# Reading a nanobody interface on an actinomycete transcriptional regulator

The surface this nanobody covers is a patch of helices and adjoining loops on a transcriptional regulator from Actinomycetes. Leucines, an alanine and a methionine give it a nonpolar character, interrupted by arginines, a glutamate, a glutamine and the backbone of a glycine.

Target sequence: MDAAPTPSLALEDQLCFALHRAARAVTRGYGPLLSRLGLTYPQYLVMLTLWQVEGDASAETDASTPDAGALGVGALRDRLGMDNGTITPLVRRLAGMGLVTRERDVRDERRVLVRLTDEGRALRASARTVPVDALTRIPLDVAERQVLMDQLNRITEAVGAR

Starting nanobody: QGQLVESGGGLVQPGGSLRLSCADAGSAPSTSPLAWYRQAPGKERELVARIYKYGITHYADFVKGRFTISRDNAKSTLYLQMNSLKPEDTAMYYCARHEVVGGENVTYWGQGTRVTVSA

The predicted pose of the binder on its target:
């Protein structure tokens, strides 16, 4: 008794459109919050990634390695689900703003490593309220948000692994 | 958007002090980052200091300890207190506001105020 329902072509029934519209609405809501950092939303995502990478590196017992706290542009691209045409100008813009550096990897000159500057590192403190303030606009409690996050991660993992 | 108007530049002897001001005229106060840049003759414009909302600051390496950036939100005014001035600090000093407009980074510049440090 497992008959699939007849597919709908109505726009409002499309999961892909629901995801697209929600993402755009949430992203637009970040604008006022990010203005105090001088960051666009994609720039903010790069900074979040680098703050996390540096935090993880400082927890390592051998955090003095040359790559500690840095991330290759390719790895950054892959983590953020962006293509090279998007990530490369984004990183260059952040470097021009003095928030990151771009250095060729001394062990492999084909790789470009991205690292926080002192200013980029310090900006984390100014960013601490952004996630909290952004969540005040989303009408989901903690449990509901966790369920939604789990569902979105499952979709991304299933589709992106293929 | 208002105009950024710098003042407080001048001639000073080495070791002296100056306080630069930047008024953000004609506009409601912005929450965006504010900065001082400088440009010496024959050199590119370079960051001196930046201040974010909530008071987080950053200074270029050459400044270390000699300059202090601050702002007065009630007056919409940015300051740069410059102490222990050196001849190398001779430059045109510019106020800047770093905005995001339509998803793009946009920097608004003042006209600049001249600082000359010489015996």
């Amino acid at each position: 008794m497992d008959a699939a329902p007849t597919p709908s072509l109505a726009l409002e029934d499309q999961l892909c459109f629901a995801l697209h519209r929600a993402a755009r609405a949430v992203t637009r809501g970040y604008g006022p919050l990010l203005s105090r950092l001088g960051l666009t939303y994609p720039q903010y995502l790069v900074m979040l990634t680098l703050w996390q990478v540096e935090g993880d590196a400082s927890a390592e017992t051998d955090a003095s390695t040359p790559d500690a706290g840095a991330l290759g542009v390719g790895a950054l691209r892959d983590r953020l689900g962006m293509d090279n045409g998007t990530i490369t100008p984004l990183v260059r813009r952040l470097a021009g703003m003095g928030l990151v550096t771009r250095e060729r990897d001394v062990r492999d000159e084909r790789r470009v490593l991205v690292r926080l500057t002192d200013e980029g590192r310090a900006l984390r403190a100014s960013a601490r309220t952004v996630p909290v303030d952004a969540l005040t606009r989303i009408p989901l409690d903690v449990a509901e948000r966790q369920v939604l996050m789990d569902q979105l991660n499952r979709i991304t993992e299933a589709v992106g692994a293929r | 958007q208002g105009q950024l108007v710098e003042s407080g530049g001048g001639l000073v002897q080495p070791g002296g002090s100056l306080r630069l001001s930047c008024a953000d005229a004609g506009s409601a106060p912005s929450t965006s980052p504010l900065a001082w840049y400088r440009q010496a003759p024959g050199k590119e414009r370079e960051l001196v200091a930046r201040i974010y909302k909530y008071g987080i600051t950053h200074y270029a390496d050459f400044v270390k300890g000699r300059f202090t950036i601050s702002r007065d939100n009630a007056k919409s005014t940015l300051y740069l207190q410059m102490n222990s001035l050196k001849p190398e600090d001779t430059a045109m000093y510019y106020c800047a506001r770093h905005e995001v407009v339509g998803g793009e980074n946009v920097t608004y510049w003042g006209q600049g105020t001249r600082v000359t440090v010489s015996a």

Residues are numbered sequentially along each chain, not by an antibody scheme. In the starting design, CDR1 lies along target S35 to G38, CDR2 reaches from R36 to the helix bearing E119, A122 and L123, and CDR3 covers the G38 to T40 loop along with Q43, R93 and M97.

All structures and binding changes here come from computer prediction rather than laboratory measurement. Each variant is built on the best design so far, the template, and compared with it.

## N105D

What happens when N105, in the binder's CDR3, becomes aspartate? Predicted binding is greatly reduced. The asparagine hydrogen-bonds to target Q43, R93 and the backbone of G38, and rests against M97, whereas the variant has no reliable pose. Aspartate is similar in shape, but it is charged and its side chain cannot donate a hydrogen bond, which may be what the G38 backbone needs.

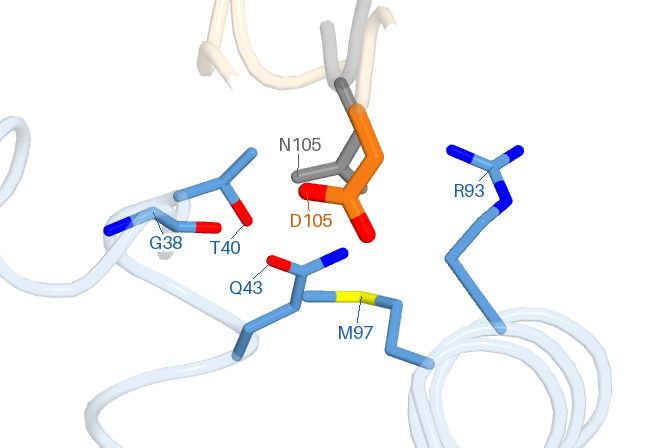
N105D is overlaid on the template's pose, with the old side chain gray, the new one orange, and target G38, T40, Q43, R93 and M97 blue. Only one of the repeated predictions is pictured each time, with dashes for its possible hydrogen bonds; the text follows the consensus of the predictions, so the two can differ.

## N105Y

How does a tyrosine fare at the same position? N105Y ranks far lower, and the nanobody cannot be placed with confidence. Tyrosine can donate a hydrogen bond, but its ring probably carries the hydroxyl too far out to replace the amide's bonds to target G38, Q43 and R93.

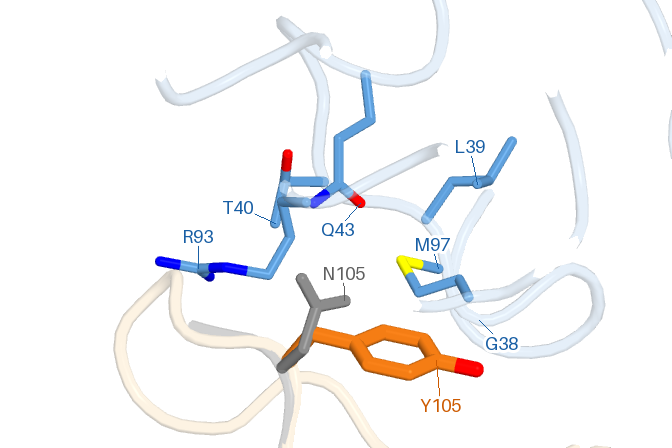
N105Y is laid onto the template's pose among target G38, Q43, R93 and M97.

## S32H and P33A

What do S32H and P33A do together in CDR1? The pair is predicted to be strongly deleterious. Binder S32 only grazes target S35, while P33 lies against R36, L37 and G38; after the mutations, the pose is uncertain. Losing proline's rigid ring could be responsible, as could adding a bulky histidine, and this variant cannot separate the two.

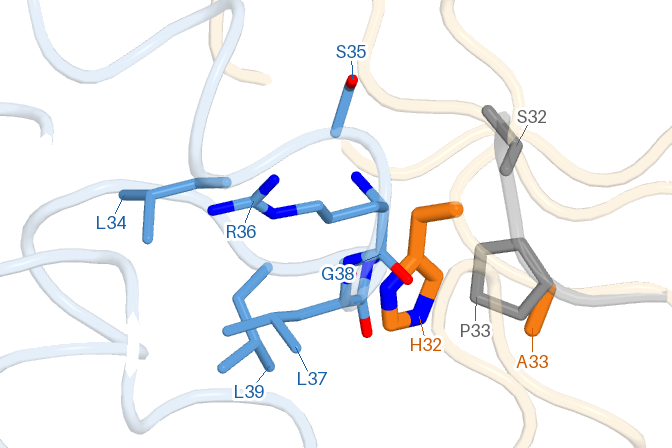
S32H and P33A are superimposed on the template's pose beside target L34 to L39.

## I56L

Does it matter whether CDR2 position 56 holds isoleucine or leucine? I56L is predicted to boost binding greatly, and this variant becomes the template. Isoleucine touches target A122, while leucine reaches both A122 and L123. Moving the branch one carbon farther from the backbone seems to fit the same nonpolar bulk more snugly against this helix.

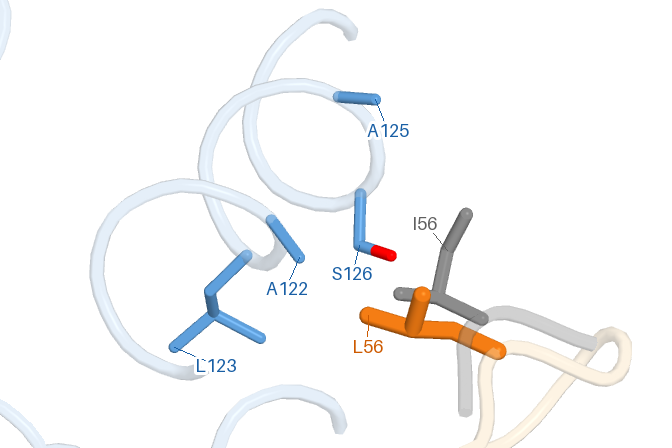
I56L is shown with target A122, L123, A125 and S126.

## L56E and G103D

What follows from adding acids in CDR2 and CDR3, with L56E and G103D? The variant is expected to reduce affinity sharply. In the template, L56 sits against target A122 and L123, and G103 just brushes T40; the variant has no dependable pose. A carboxylate is probably a poor partner for that nonpolar patch, although replacing a flexible glycine may also contribute.

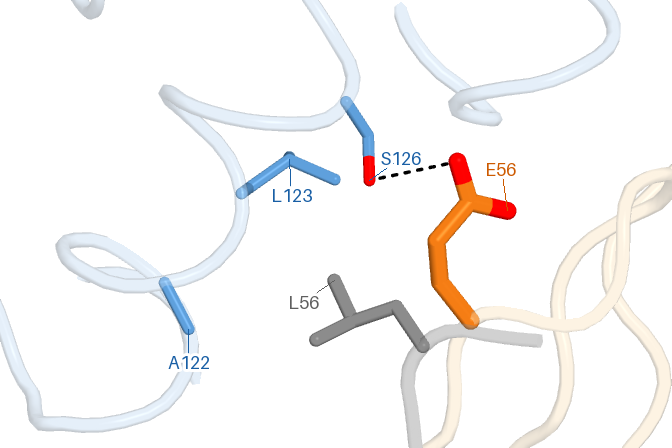
L56E appears beside target A122, L123 and S126.

## T31L

And if T31 in CDR1 becomes leucine? T31L is predicted to be roughly neutral, so the template keeps threonine. A hydrogen bond to target S35 gives way to glancing contact with S35 and R36, and elsewhere binder R50 stops packing against target E119. The bond to S35 therefore appears dispensable.

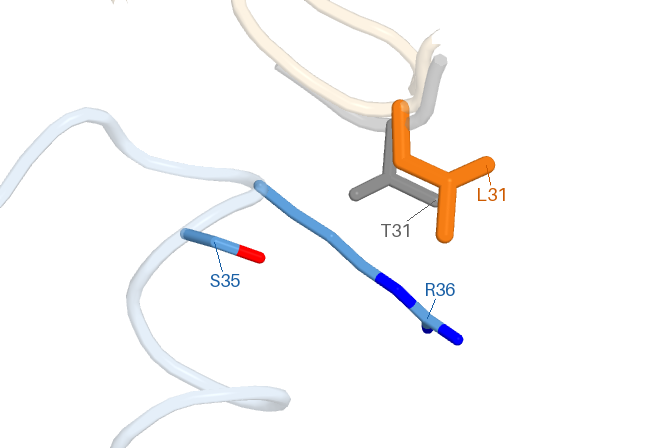
T31L is shown next to target S35 and R36.

## Y52R and L56I

How does CDR2 respond to Y52R combined with L56I? This variant ranks far below the template. Binder Y52 nestles against target L37, E119 and L123 and hydrogen-bonds to E119, with L56 nearby on A122 and L123. Arginine might in principle pair with the glutamate, but no trustworthy pose emerges. Because L56I alone undoes a large predicted gain, the arginine's own effect cannot be read from this result.

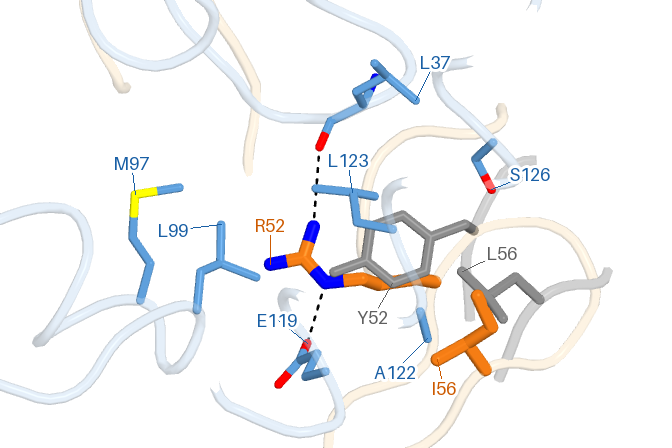
Y52R and L56I are drawn with target residues including L37, E119, A122 and L123.

## Y52F

What if binder Y52 loses only its hydroxyl? Y52F is predicted to diminish binding severely. Phenylalanine retains a ring that could meet target L37 and L123, but it cannot hydrogen-bond to E119, and the placement of the nanobody becomes doubtful. That points to the hydroxyl as an important anchor.

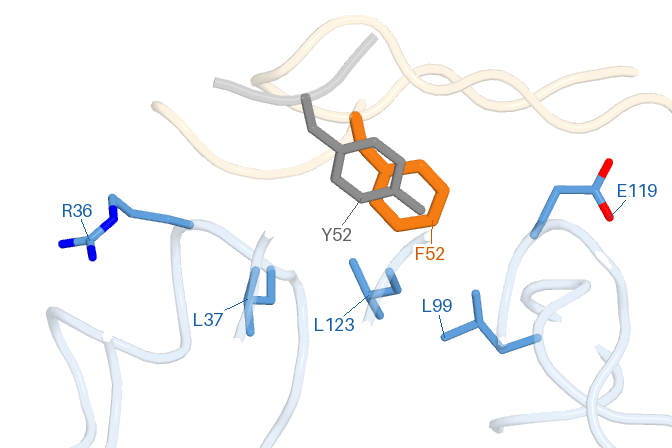
Y52F is seen among target R36, L37, L99, E119 and L123.

## P29F and K53P

Suppose CDR1 gives up a proline through P29F while CDR2 gains one through K53P: what then? Predicted binding is improved, and both mutations enter the template. Position 29 makes no lasting contact with the target before or after, and position 53 leans on target R36 in both cases. Elsewhere, binder Y54 gains contact with target L37 and S126, and binder V100 with target S35.

Proline removes a positive charge near R36 and may stiffen CDR2 in a useful shape. An indirect effect of F29 is also possible, so the credit belongs to the pair.

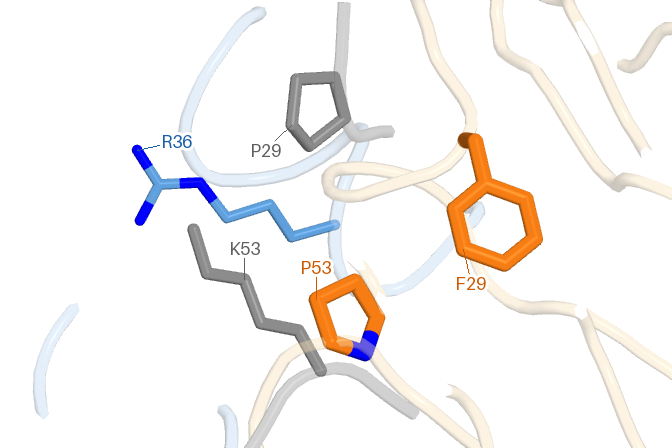
K53P and P29F are shown with target R36.

## N105F

How does this template take a phenylalanine at position 105? N105F ranks far lower. The asparagine here hydrogen-bonds to target Q43 and the G38 backbone, and lies against R93 and M97. A nonpolar ring might suit the methionine, but it is bulkier and can make neither bond, which plausibly explains why the variant has no reliable pose.

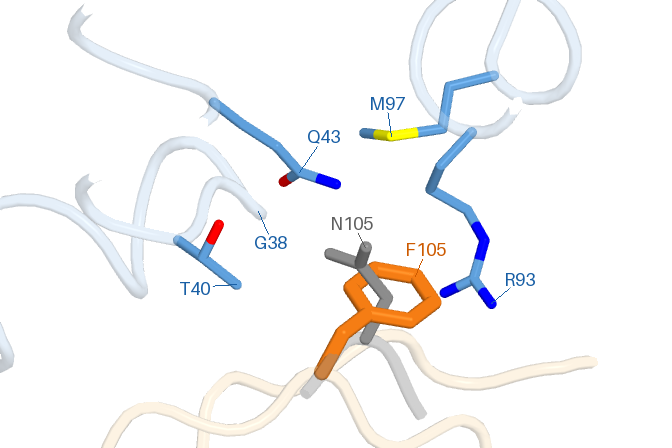
N105F is pictured with target G38, T40, Q43, R93 and M97.

## P53R

What does arginine do in place of the new CDR2 proline? P53R is expected to reduce affinity, so proline stays. Both side chains touch target R36, but arginine brings its own positive charge close to it, as lysine does in the starting design. Charge repulsion and the loss of proline's rigidity are each consistent with the results at this position.

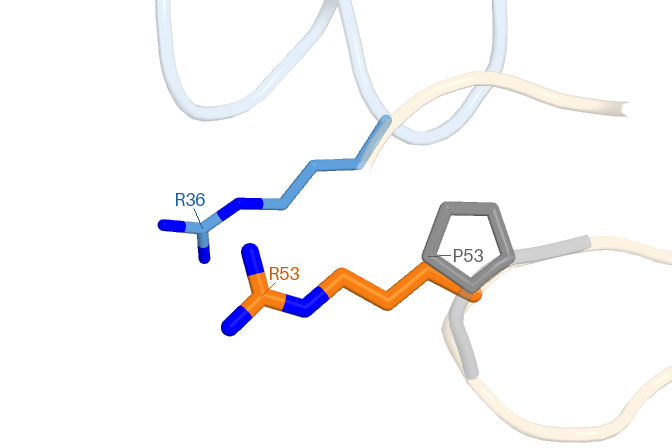
P53R appears alongside target R36.

## Y52I

Is isoleucine a match for tyrosine at binder position 52? Y52I is predicted to be highly deleterious. The tyrosine's contacts with target L37, E119 and L123 give way to an uncertain pose. Isoleucine is hydrophobic, but it has no hydroxyl for E119 and probably lacks the reach of the ring.

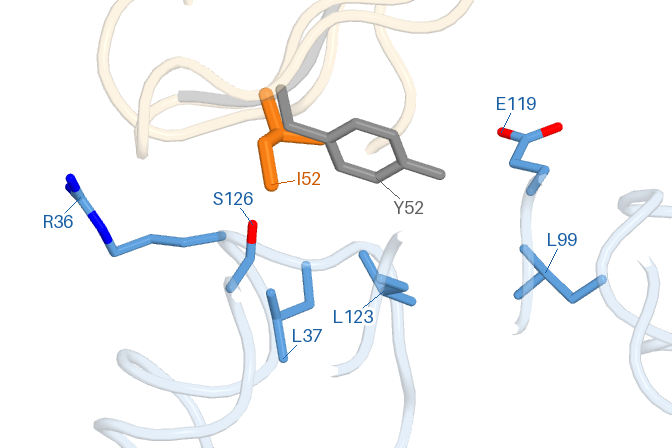
Y52I is drawn with target residues including L37, E119 and L123.

## N105P

What about a proline in CDR3, through N105P? Predicted binding falls steeply, and no convincing pose remains. Proline has no amide side chain to offer target Q43 or the G38 backbone, and its ring may also bend the binder's loop out of shape.

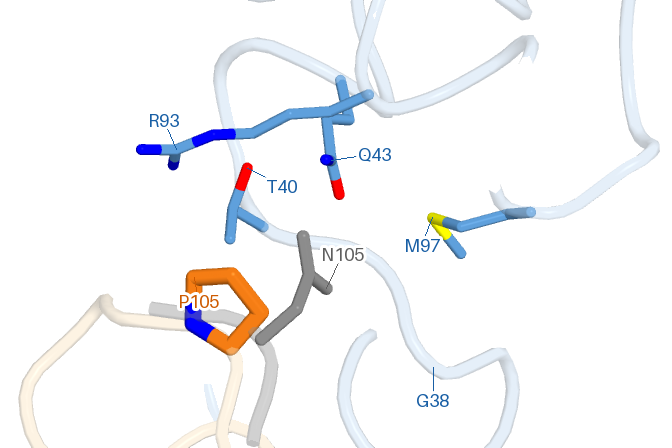
N105P is shown amid target G38, T40, Q43, R93 and M97.

## N105D on the current template

Does N105D behave differently with F29, P53 and L56 in place? It again ranks far lower. The asparagine's bonds to target G38 and Q43 give way to a complex that cannot be modelled with confidence. Neither the changes in the other loops nor a possible attraction to target R93 appears to make up for the amide.

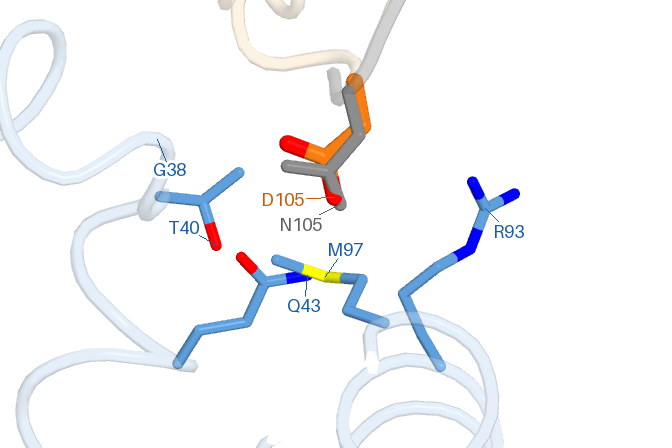
N105D is overlaid on the current template's pose, near target G38, T40, Q43, R93 and M97.

## Y52L

How does leucine do at position 52 of CDR2? Y52L is expected to reduce affinity greatly. Leucine could in principle pack with target L37 and L123, as tyrosine does, yet the pose is unreliable. Like phenylalanine and isoleucine, it cannot hydrogen-bond to E119, suggesting that nonpolar contact alone is insufficient here.

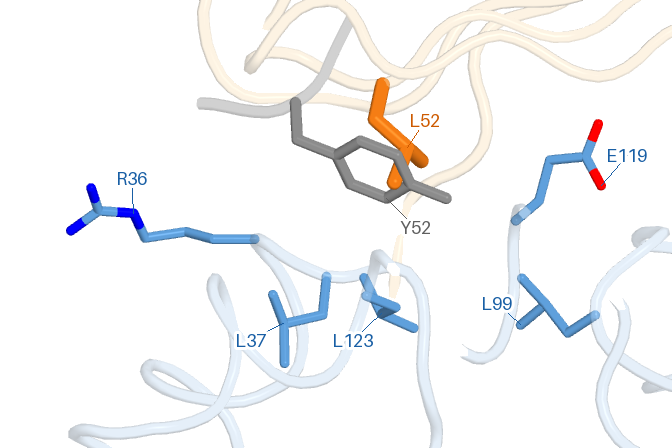
Y52L is pictured beside target R36, L37, L99, E119 and L123.

## N105T

Can threonine, also small and polar, stand in for binder N105? N105T is predicted to diminish binding by a wide margin. The hydrogen bonds to target G38 and Q43 disappear, and threonine only skims G38, T40, Q43, R93 and M97. Binder R50 gains a hydrogen bond to the backbone of target M97, but this does not compensate. Threonine is probably too short to reach the amide's partners.

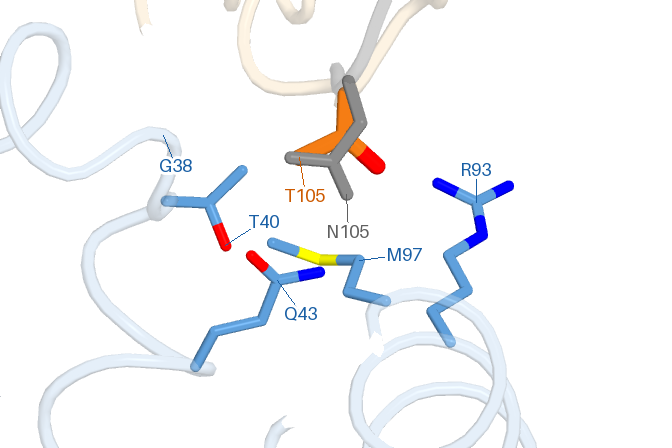
N105T is seen with target G38, T40, Q43, R93 and M97.

## What this target wants from a binder

The best design carries P29F, K53P and I56L, and ranks far higher than the start, with a confidently predicted interface.

Its sequence: QGQLVESGGGLVQPGGSLRLSCADAGSAFSTSPLAWYRQAPGKERELVARIYPYGLTHYADFVKGRFTISRDNAKSTLYLQMNSLKPEDTAMYYCARHEVVGGENVTYWGQGTRVTVSA

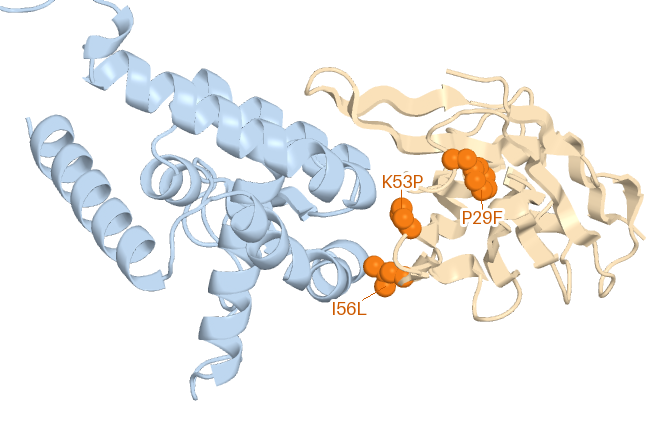
The whole complex shows the target in pale blue and the binder in pale orange, with the side chains changed by P29F, K53P and I56L as orange spheres.

The predictions favor two precise polar anchors on the binder. One is asparagine at 105, bonding to target Q43 and the G38 backbone; acidic, aromatic, proline and threonine replacements all rank far lower. The other is tyrosine at 52, with its ring against target L37 and L123 and its hydroxyl available to E119; purely nonpolar substitutes are best avoided.

Around these, the predictions favor leucine over isoleucine at 56, against target A122 and L123, and proline over a positively charged residue at 53, beside target R36. Binder position 31 tolerates leucine, while the separate roles of F29, S32, P33 and G103 remain unresolved because they change only in pairs. Binder R50 and H58 against target E119, Y54 against R36, L37 and S126, and V100 over the G38 to T40 loop round out the modelled interface, though no variant tests them directly.